Q: The target is rubrerythrin (Rr1) from Archaeoglobus: METPKNLLKGYIGESLAISRYQIYSSIAEAEKFIYVAKYFREVIENEKKHAEIFANLIKKLDIEPSEVEVKAPIKFGTTAENLRYAVEGEKWEAEEFYPSTAEVAEKEGFKEVAERFRALTKVEFSHQRKFAKLLELIENDQMFKRDEEVEWMCLVCGYTEKGKEPPKVCPNCGAMYYHFVSKDILAY

The starting binder is a nanobody, numbered sequentially along its chain: EVQLVESGGGLVEAGGSLRLSCVASGLTSSKYFMAWFRQVPGQEREFVSHIIPRGGTTYYADSVKGRFTISRDNAKNAMYLQMNELKPDDTAVYYCAANVFTPGSSRSGRGQSFWGQGTQVTVSS

This is the structural model for those sequences.
Amino acid sequence: METPKNLLKGYIGESLAISRYQIYSSIAEAEKFIYVAKYFREVIENEKKHAEIFANLIKKLDIEPSEVEVKAPIKFGTTAENLRYAVEGEKWEAEEFYPSTAEVAEKEGFKEVAERFRALTKVEFSHQRKFAKLLELIENDQMFKRDEEVEWMCLVCGYTEKGKEPPKVCPNCGAMYYHFVSKDILAY
Amino acid sequence: EVQLVESGGGLVEAGGSLRLSCVASGLTSSKYFMAWFRQVPGQEREFVSHIIPRGGTTYYADSVKGRFTISRDNAKNAMYLQMNELKPDDTAVYYCAANVFTPGSSRSGRGQSFWGQGTQVTVSS
């Protein structure tokens, strides 16, 4: 049976994602991609819950600590490069790891585990889509500049303004332009 | 070398009972998953039942729930499947499987799945 090993791999993978995304968030903040830094922190909270779900299943099934082989894609770069690594990792989890491990869990009689892997597949697709959108915006120089007017929101104070660019300085709180996000990305 | 040996298969009339046994040898730990699978020629191997390493908690395929009971004796490294109210659809080769999660330097002891050779169960109508 492979499902007990796949639970250990899932726990390790979610735990590695937490560490990687903490570093990516710090780099994004230093490069003045404040919303990207914030989104990595939001995803970290999701990954913490995922790791807890795996830990609880490992305990419930009385899985003994053991050796498993895992991929360790520990790479760091610019925010664009880090978003690309995140997209690739989330894509692999959503398209390959969780769907295949869900099928194995079903065939091996681990029905609860199969349901969790299928639910996680949906979460990882959601993360992939948003990381990919943020990457697209950075690569097209559209994080802070658009072809059409959009609504910009200050992440510090909530001030909003329509325009092709955010205010250079927030009229309400004085935050610089890089503290703004377009509202269309918030809903994405 | 880890070996799993099934026994207790045979021919039985519909509504009858059989008890399968699986004895594991070559294990260095008592903490391992054990499971029963079955296979009809030309079909994929299907899950029947498994039991957690500690014992007590059991899981069953819907097709056998309420009729089959899995148990284990960790002192003997043995697992049992009590099969009651047998149906012709239960006719298959029954395999014992184990997952070993002991630390080790060899591939044979490192999170591997082991399978027995199987025991035939035939249920006549």
């Amino acid at each position: 049976m492979e499902t007990p090993k796949n639970l250990l791999k899932g726990y390790i993978g979610e735990s590695l994602a937490i560490s990687r995304y903490q570093i990516y968030s710090s780099i994004a903040e230093a490069e003045k991609f404040i919303y990207v830094a914030k989104y990595f922190r939001e995803v970290i909270e999701n990954e913490k819950k995922h790791a807890e779900i795996f830990a609880n299943l490992i305990k419930k099934l009385d899985i003994e600590p053991s050796e498993v082989e895992v991929k360790a894609p520990i790479k760091f770069g610019t925010t664009a490069e880090n978003l690309r690594y995140a997209v690739e990792g989330e894509k692999w989890e959503a398209e390959e790891f969780y769907p295949s491990t869900a099928e194995v869990a079903e065939k091996e009689g681990f029905k609860e585990v199969a349901e969790r892997f299928r639910a996680l597949t949906k979460v990882e697709f959601s993360h992939q889509r948003k990381f990919a959108k943020l990457l697209e915006l950075i690569e097209n120089d559209q994080m802070f500049k658009r072809d059409e007017e959009v609504e910009w929101m200050c992440l510090v104070c909530g001030y909003t303004e329509k325009g092709k660019e955010p205010p250079k300085v927030c009229p309400n709180c004085g935050a610089m332009y890089y503290h703004f996000v377009s509202k269309d990305i918030l809903a994405y | 070398e880890v070996q799993l040996v099934e026994s207790g298969g045979g021919l039985v009339e519909a509504g009858g009972s059989l008890r399968l046994s699986c004895v594991a040898s070559g294990l260095t730990s008592s903490k391992y998953f054990m499971a029963w699978f079955r296979q009809v020629p030309g079909q994929e191997r299907e899950f029947v039942s498994h039991i957690i390493p500690r014992g007590g908690t059991t899981y069953y395929a819907d097709s056998v729930k309420g009729r089959f009971t899995i148990s284990r004796d960790n002192a003997k490294n043995a697992m049992y499947l009590q099969m009651n109210e047998l149906k012709p659809d239960d006719t298959a080769v029954y395999y014992c499987a184990a997952n070993v999660f002991t630390p080790g330097s060899s591939r044979s002891g490192r999170g591997q799945s082991f399978w027995g050779q199987g025991t035939q169960v035939t249920v006549s109508s």

A: All structures and binding changes here are computed predictions rather than measurements.

Q: How does the predicted effect of P53Y with R54H classify: binding increased, decreased or unchanged?

A: Decreased. In the parent, CDR2 residues Pro53 and Arg54 both rest against target Asp62, and Arg54 adds a salt bridge and a backbone hydrogen bond. The candidate cannot be placed reliably. Histidine, shorter and mostly neutral, probably replaces that charge pairing poorly, though the bulky tyrosine may also contribute.

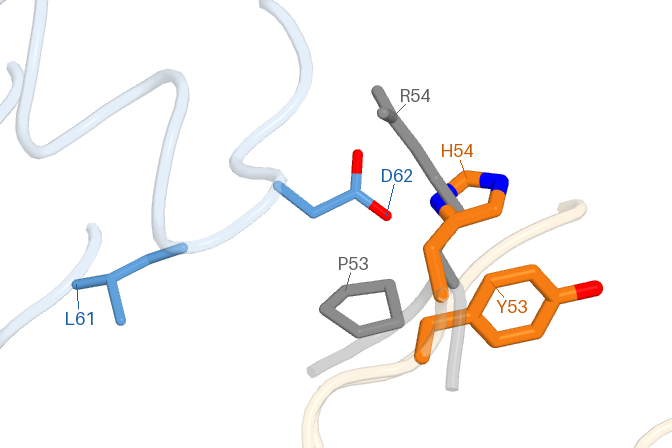
R54H and P53Y near target Leu61 and Asp62, with old side chains gray, new ones orange and target residues blue. Here and below, any dashes link polar atoms that lie close in one sampled model; the text follows the consensus of the predictions, so the two can differ.

Q: Is the S108R candidate predicted to bind more tightly than the parent?

A: No, predicted binding is essentially unchanged. Neither serine nor arginine at this CDR3 position keeps a steady contact with the target, so the added charge apparently finds no lasting partner. The parent stays.

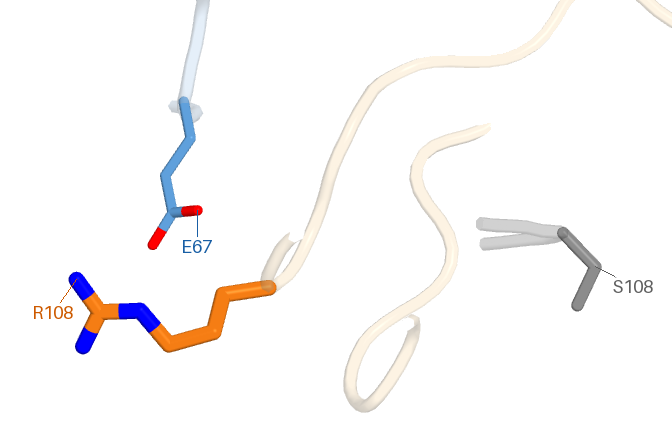
S108R near target Glu67, with the old binder laid onto the new pose.

Q: N99I with F101Y would impair recognition of the target. True?

A: True, according to the prediction. In CDR3, Asn99 hydrogen-bonds to the backbone of target Met1, while Phe101 lies against target Pro4, Lys5, Leu8 and Ser66. The candidate's binding geometry is uncertain. Isoleucine's side chain cannot hydrogen-bond, and tyrosine brings a hydroxyl to a partly oily patch, so either could be responsible.

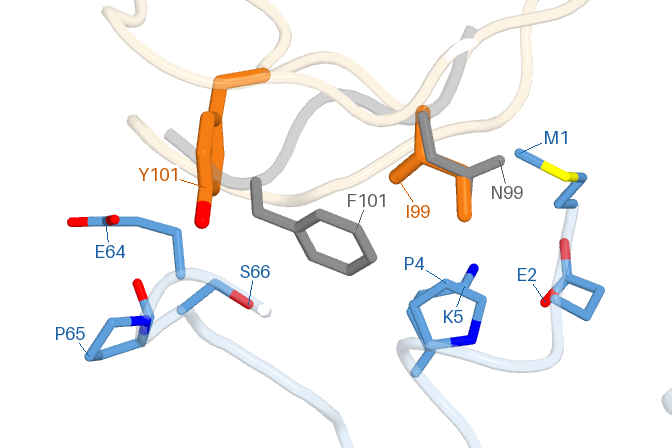
F101Y and N99I near target Met1, Pro4, Lys5 and Ser66, with the candidate laid onto the parent's pose.

Q: Does H50Y with G111R improve the modelled affinity?

A: No, it drops sharply, and no dependable pose emerges. The parent's His50, in CDR2, sits against target Gly109 and Phe110 and hydrogen-bonds to the former's backbone. Its Gly111, in CDR3, makes a backbone hydrogen bond with target Lys5. Tyrosine may crowd the first site, or arginine may be repelled by the lysine at the second.

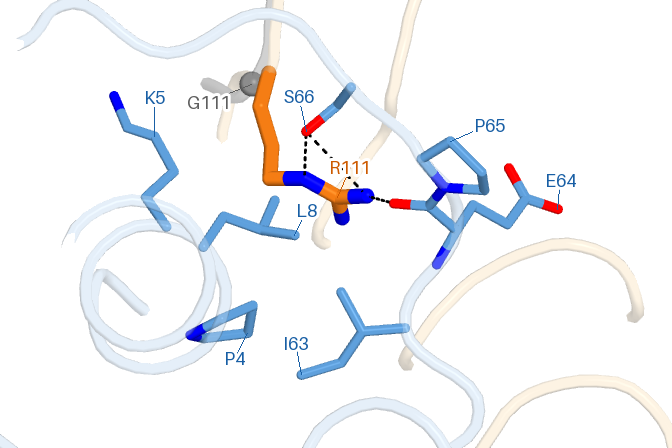
G111R near target Pro4, Lys5, Leu8 and Ser66.

Q: How would you classify the effect of G55L, F101A and G111L together?

A: Predicted binding is increased, and this becomes the parent. Ala101 gives up the phenylalanine's patch and only grazes target Ser66. Leu111 takes over target Pro4, Lys5 and Ser66, and gains a backbone-to-backbone hydrogen bond with target Glu67. In CDR2, Leu55 brushes target Lys59, Lys60 and Asp62, where glycine had no steady contact, while binder Tyr59 leaves target Leu61. Shrinking one side chain plausibly makes room for another, but no single substitution can be credited.

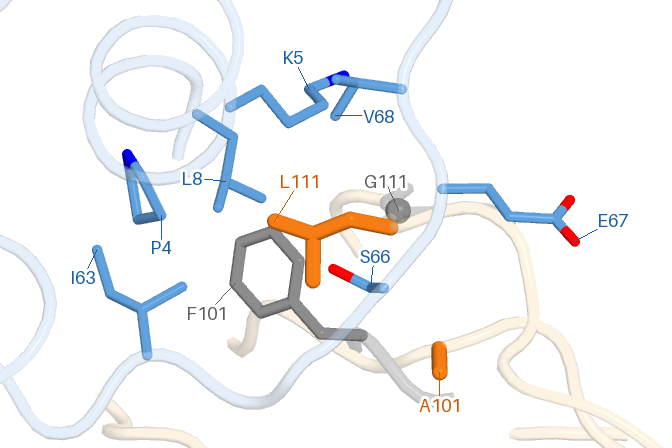
G111L and F101A near target Pro4, Lys5, Leu8, Ser66 and Glu67.

Q: Does Y32Q bind more tightly than this parent?

A: Yes, it is predicted to, and it is carried forward. Tyrosine and glutamine at this CDR1 position both just skim target Glu64. Binder Lys31 actually loses a salt bridge with target Asp62 and its contact with Glu64, so the contacts do not explain the gain.

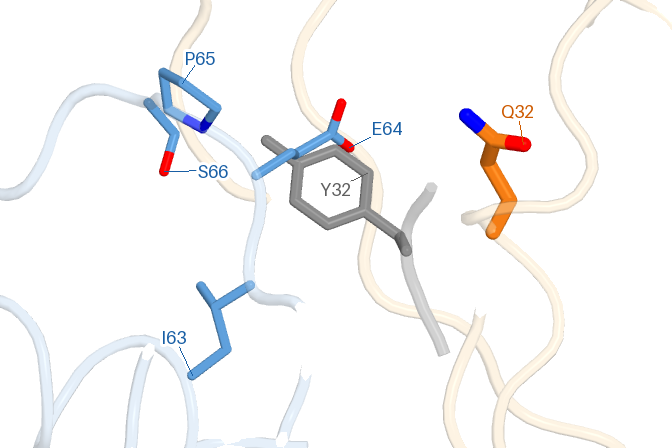
Y32Q near target Ile63, Glu64, Pro65 and Ser66.

Q: K31Y would impair recognition. True?

A: True, predicted recognition is impaired. Neither lysine nor tyrosine here holds a steady target contact. Binder Gln32 gains a hydrogen bond to the backbone of target Glu64, and binder Phe33 reaches target Pro4, but Leu111 loses its backbone bond with target Glu67. The cost seems indirect, perhaps through a shift in how the loops sit.

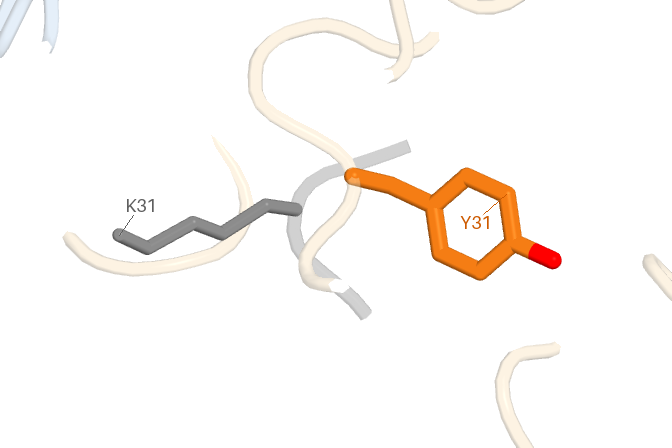
K31Y, with the old binder laid onto the new pose and no target residue close enough to draw.

Q: Do P53A, N99A and A101S together improve affinity?

A: No, predicted affinity drops. Ala53 loses proline's light touch on target Leu61 and Asp62. Ala99 still meets target Met1 but lacks the hydrogen bond, and Ser101 sits more loosely against target Glu64. Binder Ser106 gains a hydrogen bond with target Glu67, while Leu111 loses its own. The lost bonds may outweigh that gain.

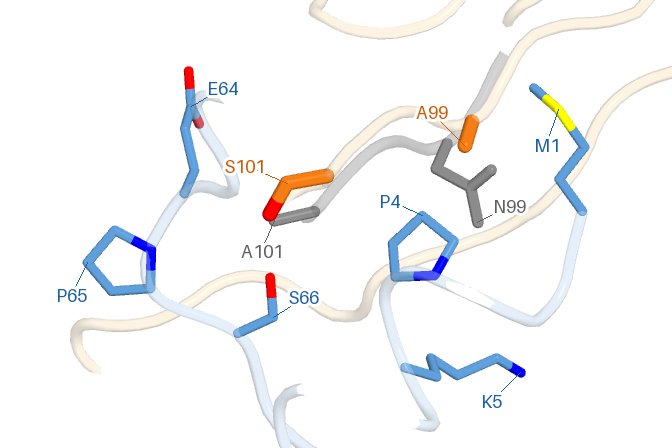
N99A and A101S near target Met1, Pro4, Glu64 and Ser66.

Q: Is binding increased, decreased or unchanged by L55I with L111F?

A: Greatly decreased, in the prediction. Ile55 settles against target Asp62, where leucine skimmed target Lys59 and Lys60. Phe111 keeps leucine's partners and adds target Leu8, but the backbone bond with target Glu67 disappears. The ring may hold the loop out of position, although the isoleucine could share the blame.

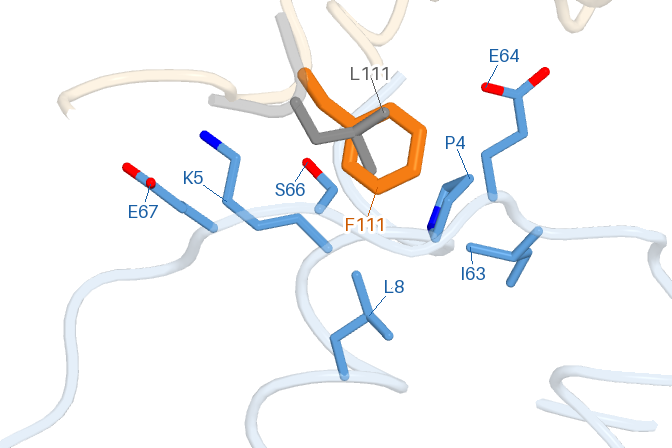
L111F near target Pro4, Lys5, Leu8, Ser66 and Glu67.

Q: Does the Q112Y candidate bind more tightly than the parent?

A: No, predicted binding is far weaker. Gln112 in CDR3 only brushes target Lys5, yet with tyrosine the complex cannot be modelled with confidence. So light a contact does not explain the loss; the ring might disturb the loop beside Leu111.

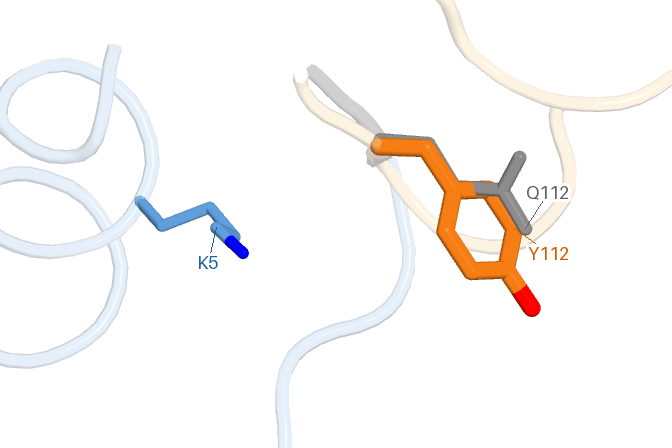
Q112Y near target Lys5.

Q: R110N would impair recognition. True?

A: Not true; predicted recognition stays steady, and the parent is kept. Arginine and asparagine at this CDR3 position both graze target Glu67. The arginine forms no salt bridge there, which may be why its charge is dispensable.

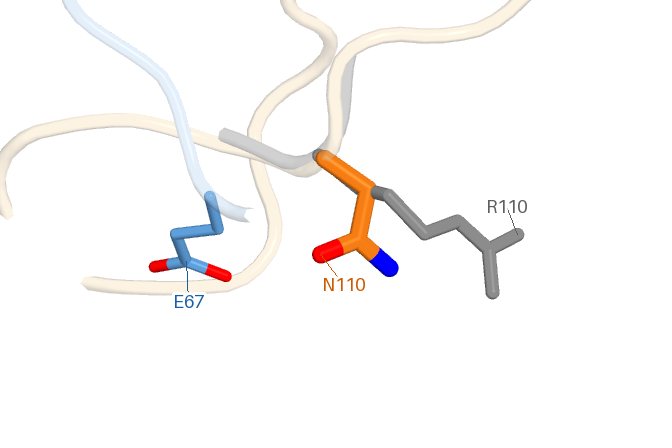
R110N near target Glu67.

Q: Does combining R107Y, S108G and L111F improve affinity?

A: No, modelled affinity drops. In CDR3, Arg107 and Ser108 lightly touch target Glu67; their replacements are equally peripheral, Tyr107 by target Pro65 and Gly108 along Pro65 to Glu67. Phe111 covers target Pro4, Lys5 and Ser66 but again lacks the backbone bond with Glu67. That recurrence casts suspicion on the ring without isolating it.

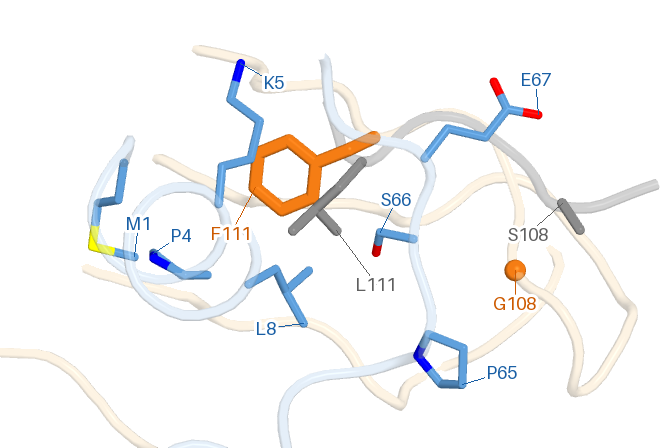
L111F and S108G near target Pro4, Lys5, Ser66 and Glu67.

Q: How does S113D classify?

A: Predicted binding is greatly decreased. Like serine, aspartate at this CDR3 position hydrogen-bonds to the backbone of target Met1, but it brings a negative charge close to target Glu2. Binder Phe37 loses contact with target Glu108, and Leu111 loses its bond with target Glu67. Repulsion plausibly unsettles the interface, despite a backbone hydrogen bond gained between binder Arg54 and target Asp62.

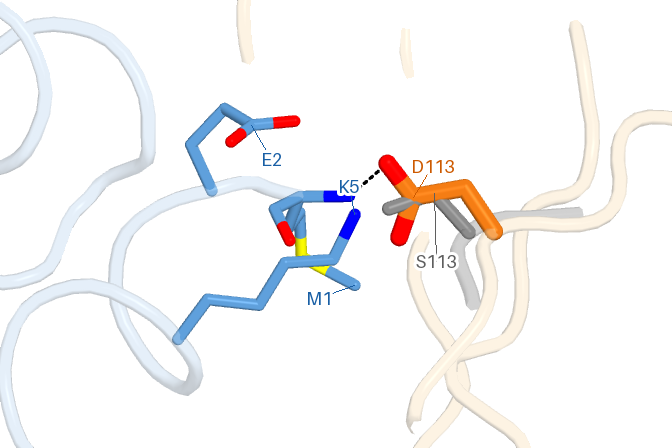
S113D near target Met1, Glu2 and Lys5.

Q: Does K31R with I52V give tighter binding than the parent?

A: Yes, predicted binding is tighter, and this is the new parent. Arg31 lies against target Glu64, where lysine had no steady contact. Val52 in CDR2 keeps target Leu61 and adds Asp62. Binder Phe33 also gains Leu61, although Arg54 no longer nestles against target Asp62. Arginine suits an acidic neighbour and the smaller valine may allow a closer fit, but their shares cannot be separated.

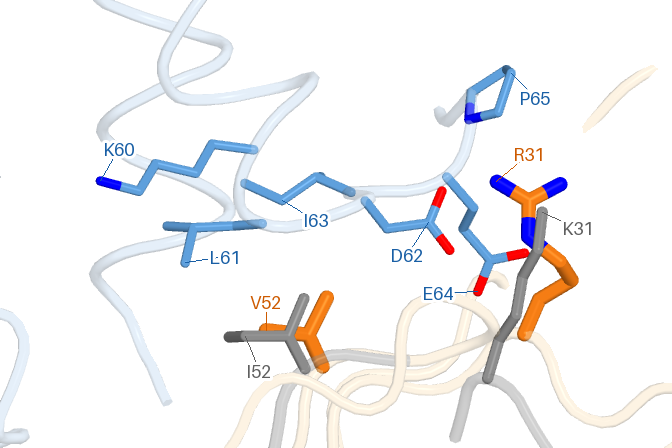
I52V and K31R near target Leu61, Asp62 and Glu64.

Q: N99D with S113R would impair recognition. True?

A: True, and the predicted damage is severe. In the parent, Asn99 and Ser113 both hydrogen-bond to the backbone of target Met1, and Asn99 also touches target Pro4. The candidate has no trustworthy placement. Aspartate removes asparagine's donor group and arginine is far larger than serine, so this site probably prefers compact, neutral polar residues.

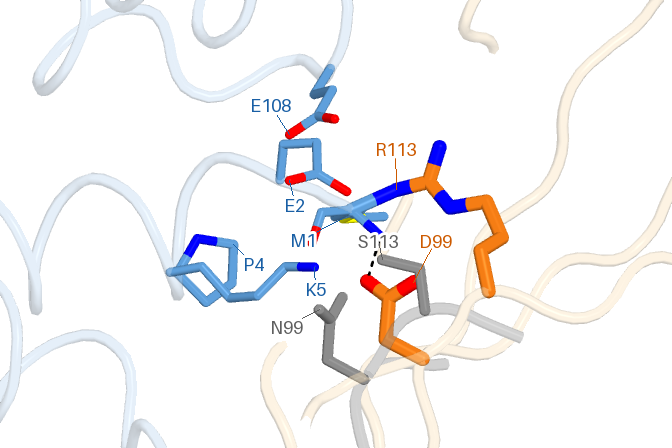
N99D and S113R near target Met1, Glu2, Pro4 and Glu108.

Q: Does L111Y improve affinity?

A: No, predicted affinity drops. Tyrosine keeps target Pro4, Lys5 and Ser66 and adds Ile63, but forfeits the backbone bond with target Glu67. Binder Asn99 also leaves Pro4, and Ala101 loses a backbone hydrogen bond with target Glu64. This lone substitution supports the inference that an aromatic ring here displaces the loop.

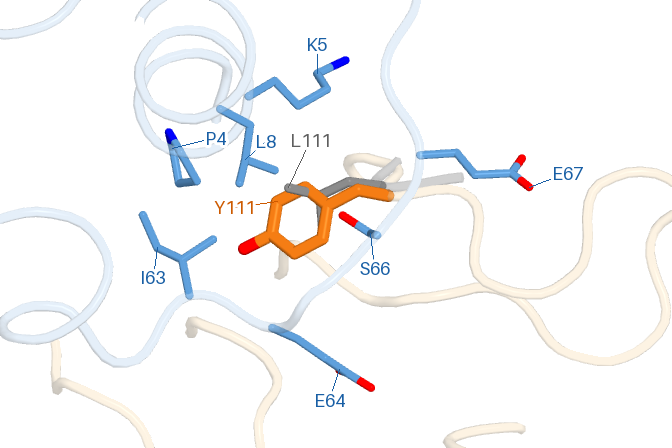
L111Y near target Pro4, Lys5, Ile63, Ser66 and Glu67.

Q: Is binding increased, decreased or unchanged by S108R with G109S?

A: Decreased, as modelled. Arg108 leans on target Glu67, where serine only skimmed Pro65 to Glu67. Binder Ser109 preserves glycine's backbone bond with Glu67, but Ala101 loses its bond with target Glu64. S108R alone was neutral in an earlier parent, so losing glycine's flexibility is a plausible, unproven cause.

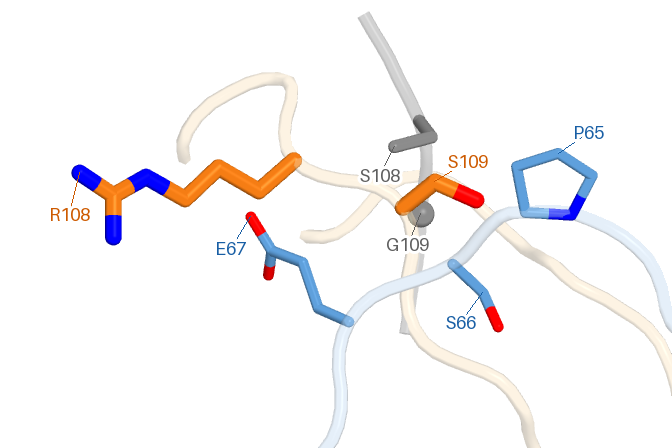
G109S and S108R near target Pro65, Ser66 and Glu67.

Q: Does G109S with S113T bind more tightly than the parent?

A: No, predicted binding is weaker. Both positions keep their hydrogen bonds, Ser109 with target Glu67 and Thr113 with target Met1. However, binder Asn99 loses target Pro4, Leu111 loses target Ser66, and Ala101 again loses its bond with target Glu64. Serine may reshape the loop, or threonine's extra methyl may crowd it.

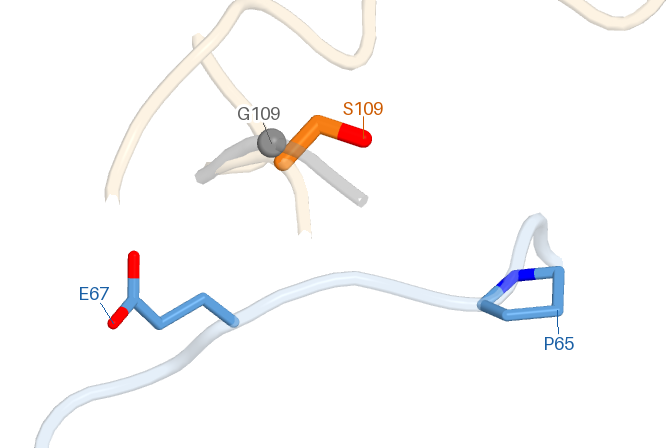
G109S near target Pro65 and Glu67.

Q: Which design is best overall?

A: The one carrying K31R, Y32Q, I52V, G55L, F101A and G111L, with a confidently modelled interface and far better predicted binding than the start: EVQLVESGGGLVEAGGSLRLSCVASGLTSSRQFMAWFRQVPGQEREFVSHIVPRLGTTYYADSVKGRFTISRDNAKNAMYLQMNELKPDDTAVYYCAANVATPGSSRSGRLQSFWGQGTQVTVSS

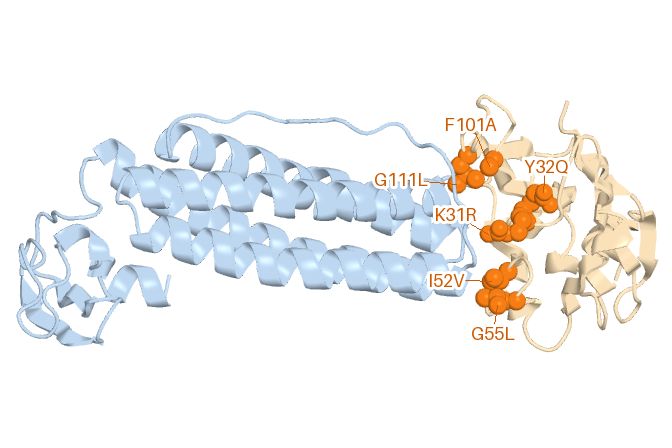
The final complex, with the target pale blue, the binder pale orange and side chains that differ from the start as orange spheres.

Q: What does this target want from a binder?

A: The predictions favor compact, neutral hydrogen bonders at binder positions 99 and 113, asparagine and serine, holding the backbone of target Met1. They favor leucine at 111 against target Pro4, Lys5 and Ser66, alongside alanine at 101 and glycine at 109, with the CDR3 backbone bonding to target Glu64 and Glu67.

Around target Leu61, Asp62 and Glu64, the favored combination is nonpolar Val52, Pro53 and Leu55, with Arg54 for the salt bridge, Arg31 beside the glutamate and glutamine at 32. Binder Phe33, Ala35, Phe37, Phe47 and His50 cover target Met1 and Glu108 to Phe110, while binder Glu44 and Asp62 pair with target Lys107 and Lys111; none of these was varied alone.

The predictions disfavor aromatic rings at binder positions 31, 111 and 112, and negative charge at 113 near target Glu2. Positions 108 and 110 each tolerate a lone substitution. Above all, extra side-chain contact is a poor trade when it costs the backbone hydrogen bonds that appear to seat CDR3.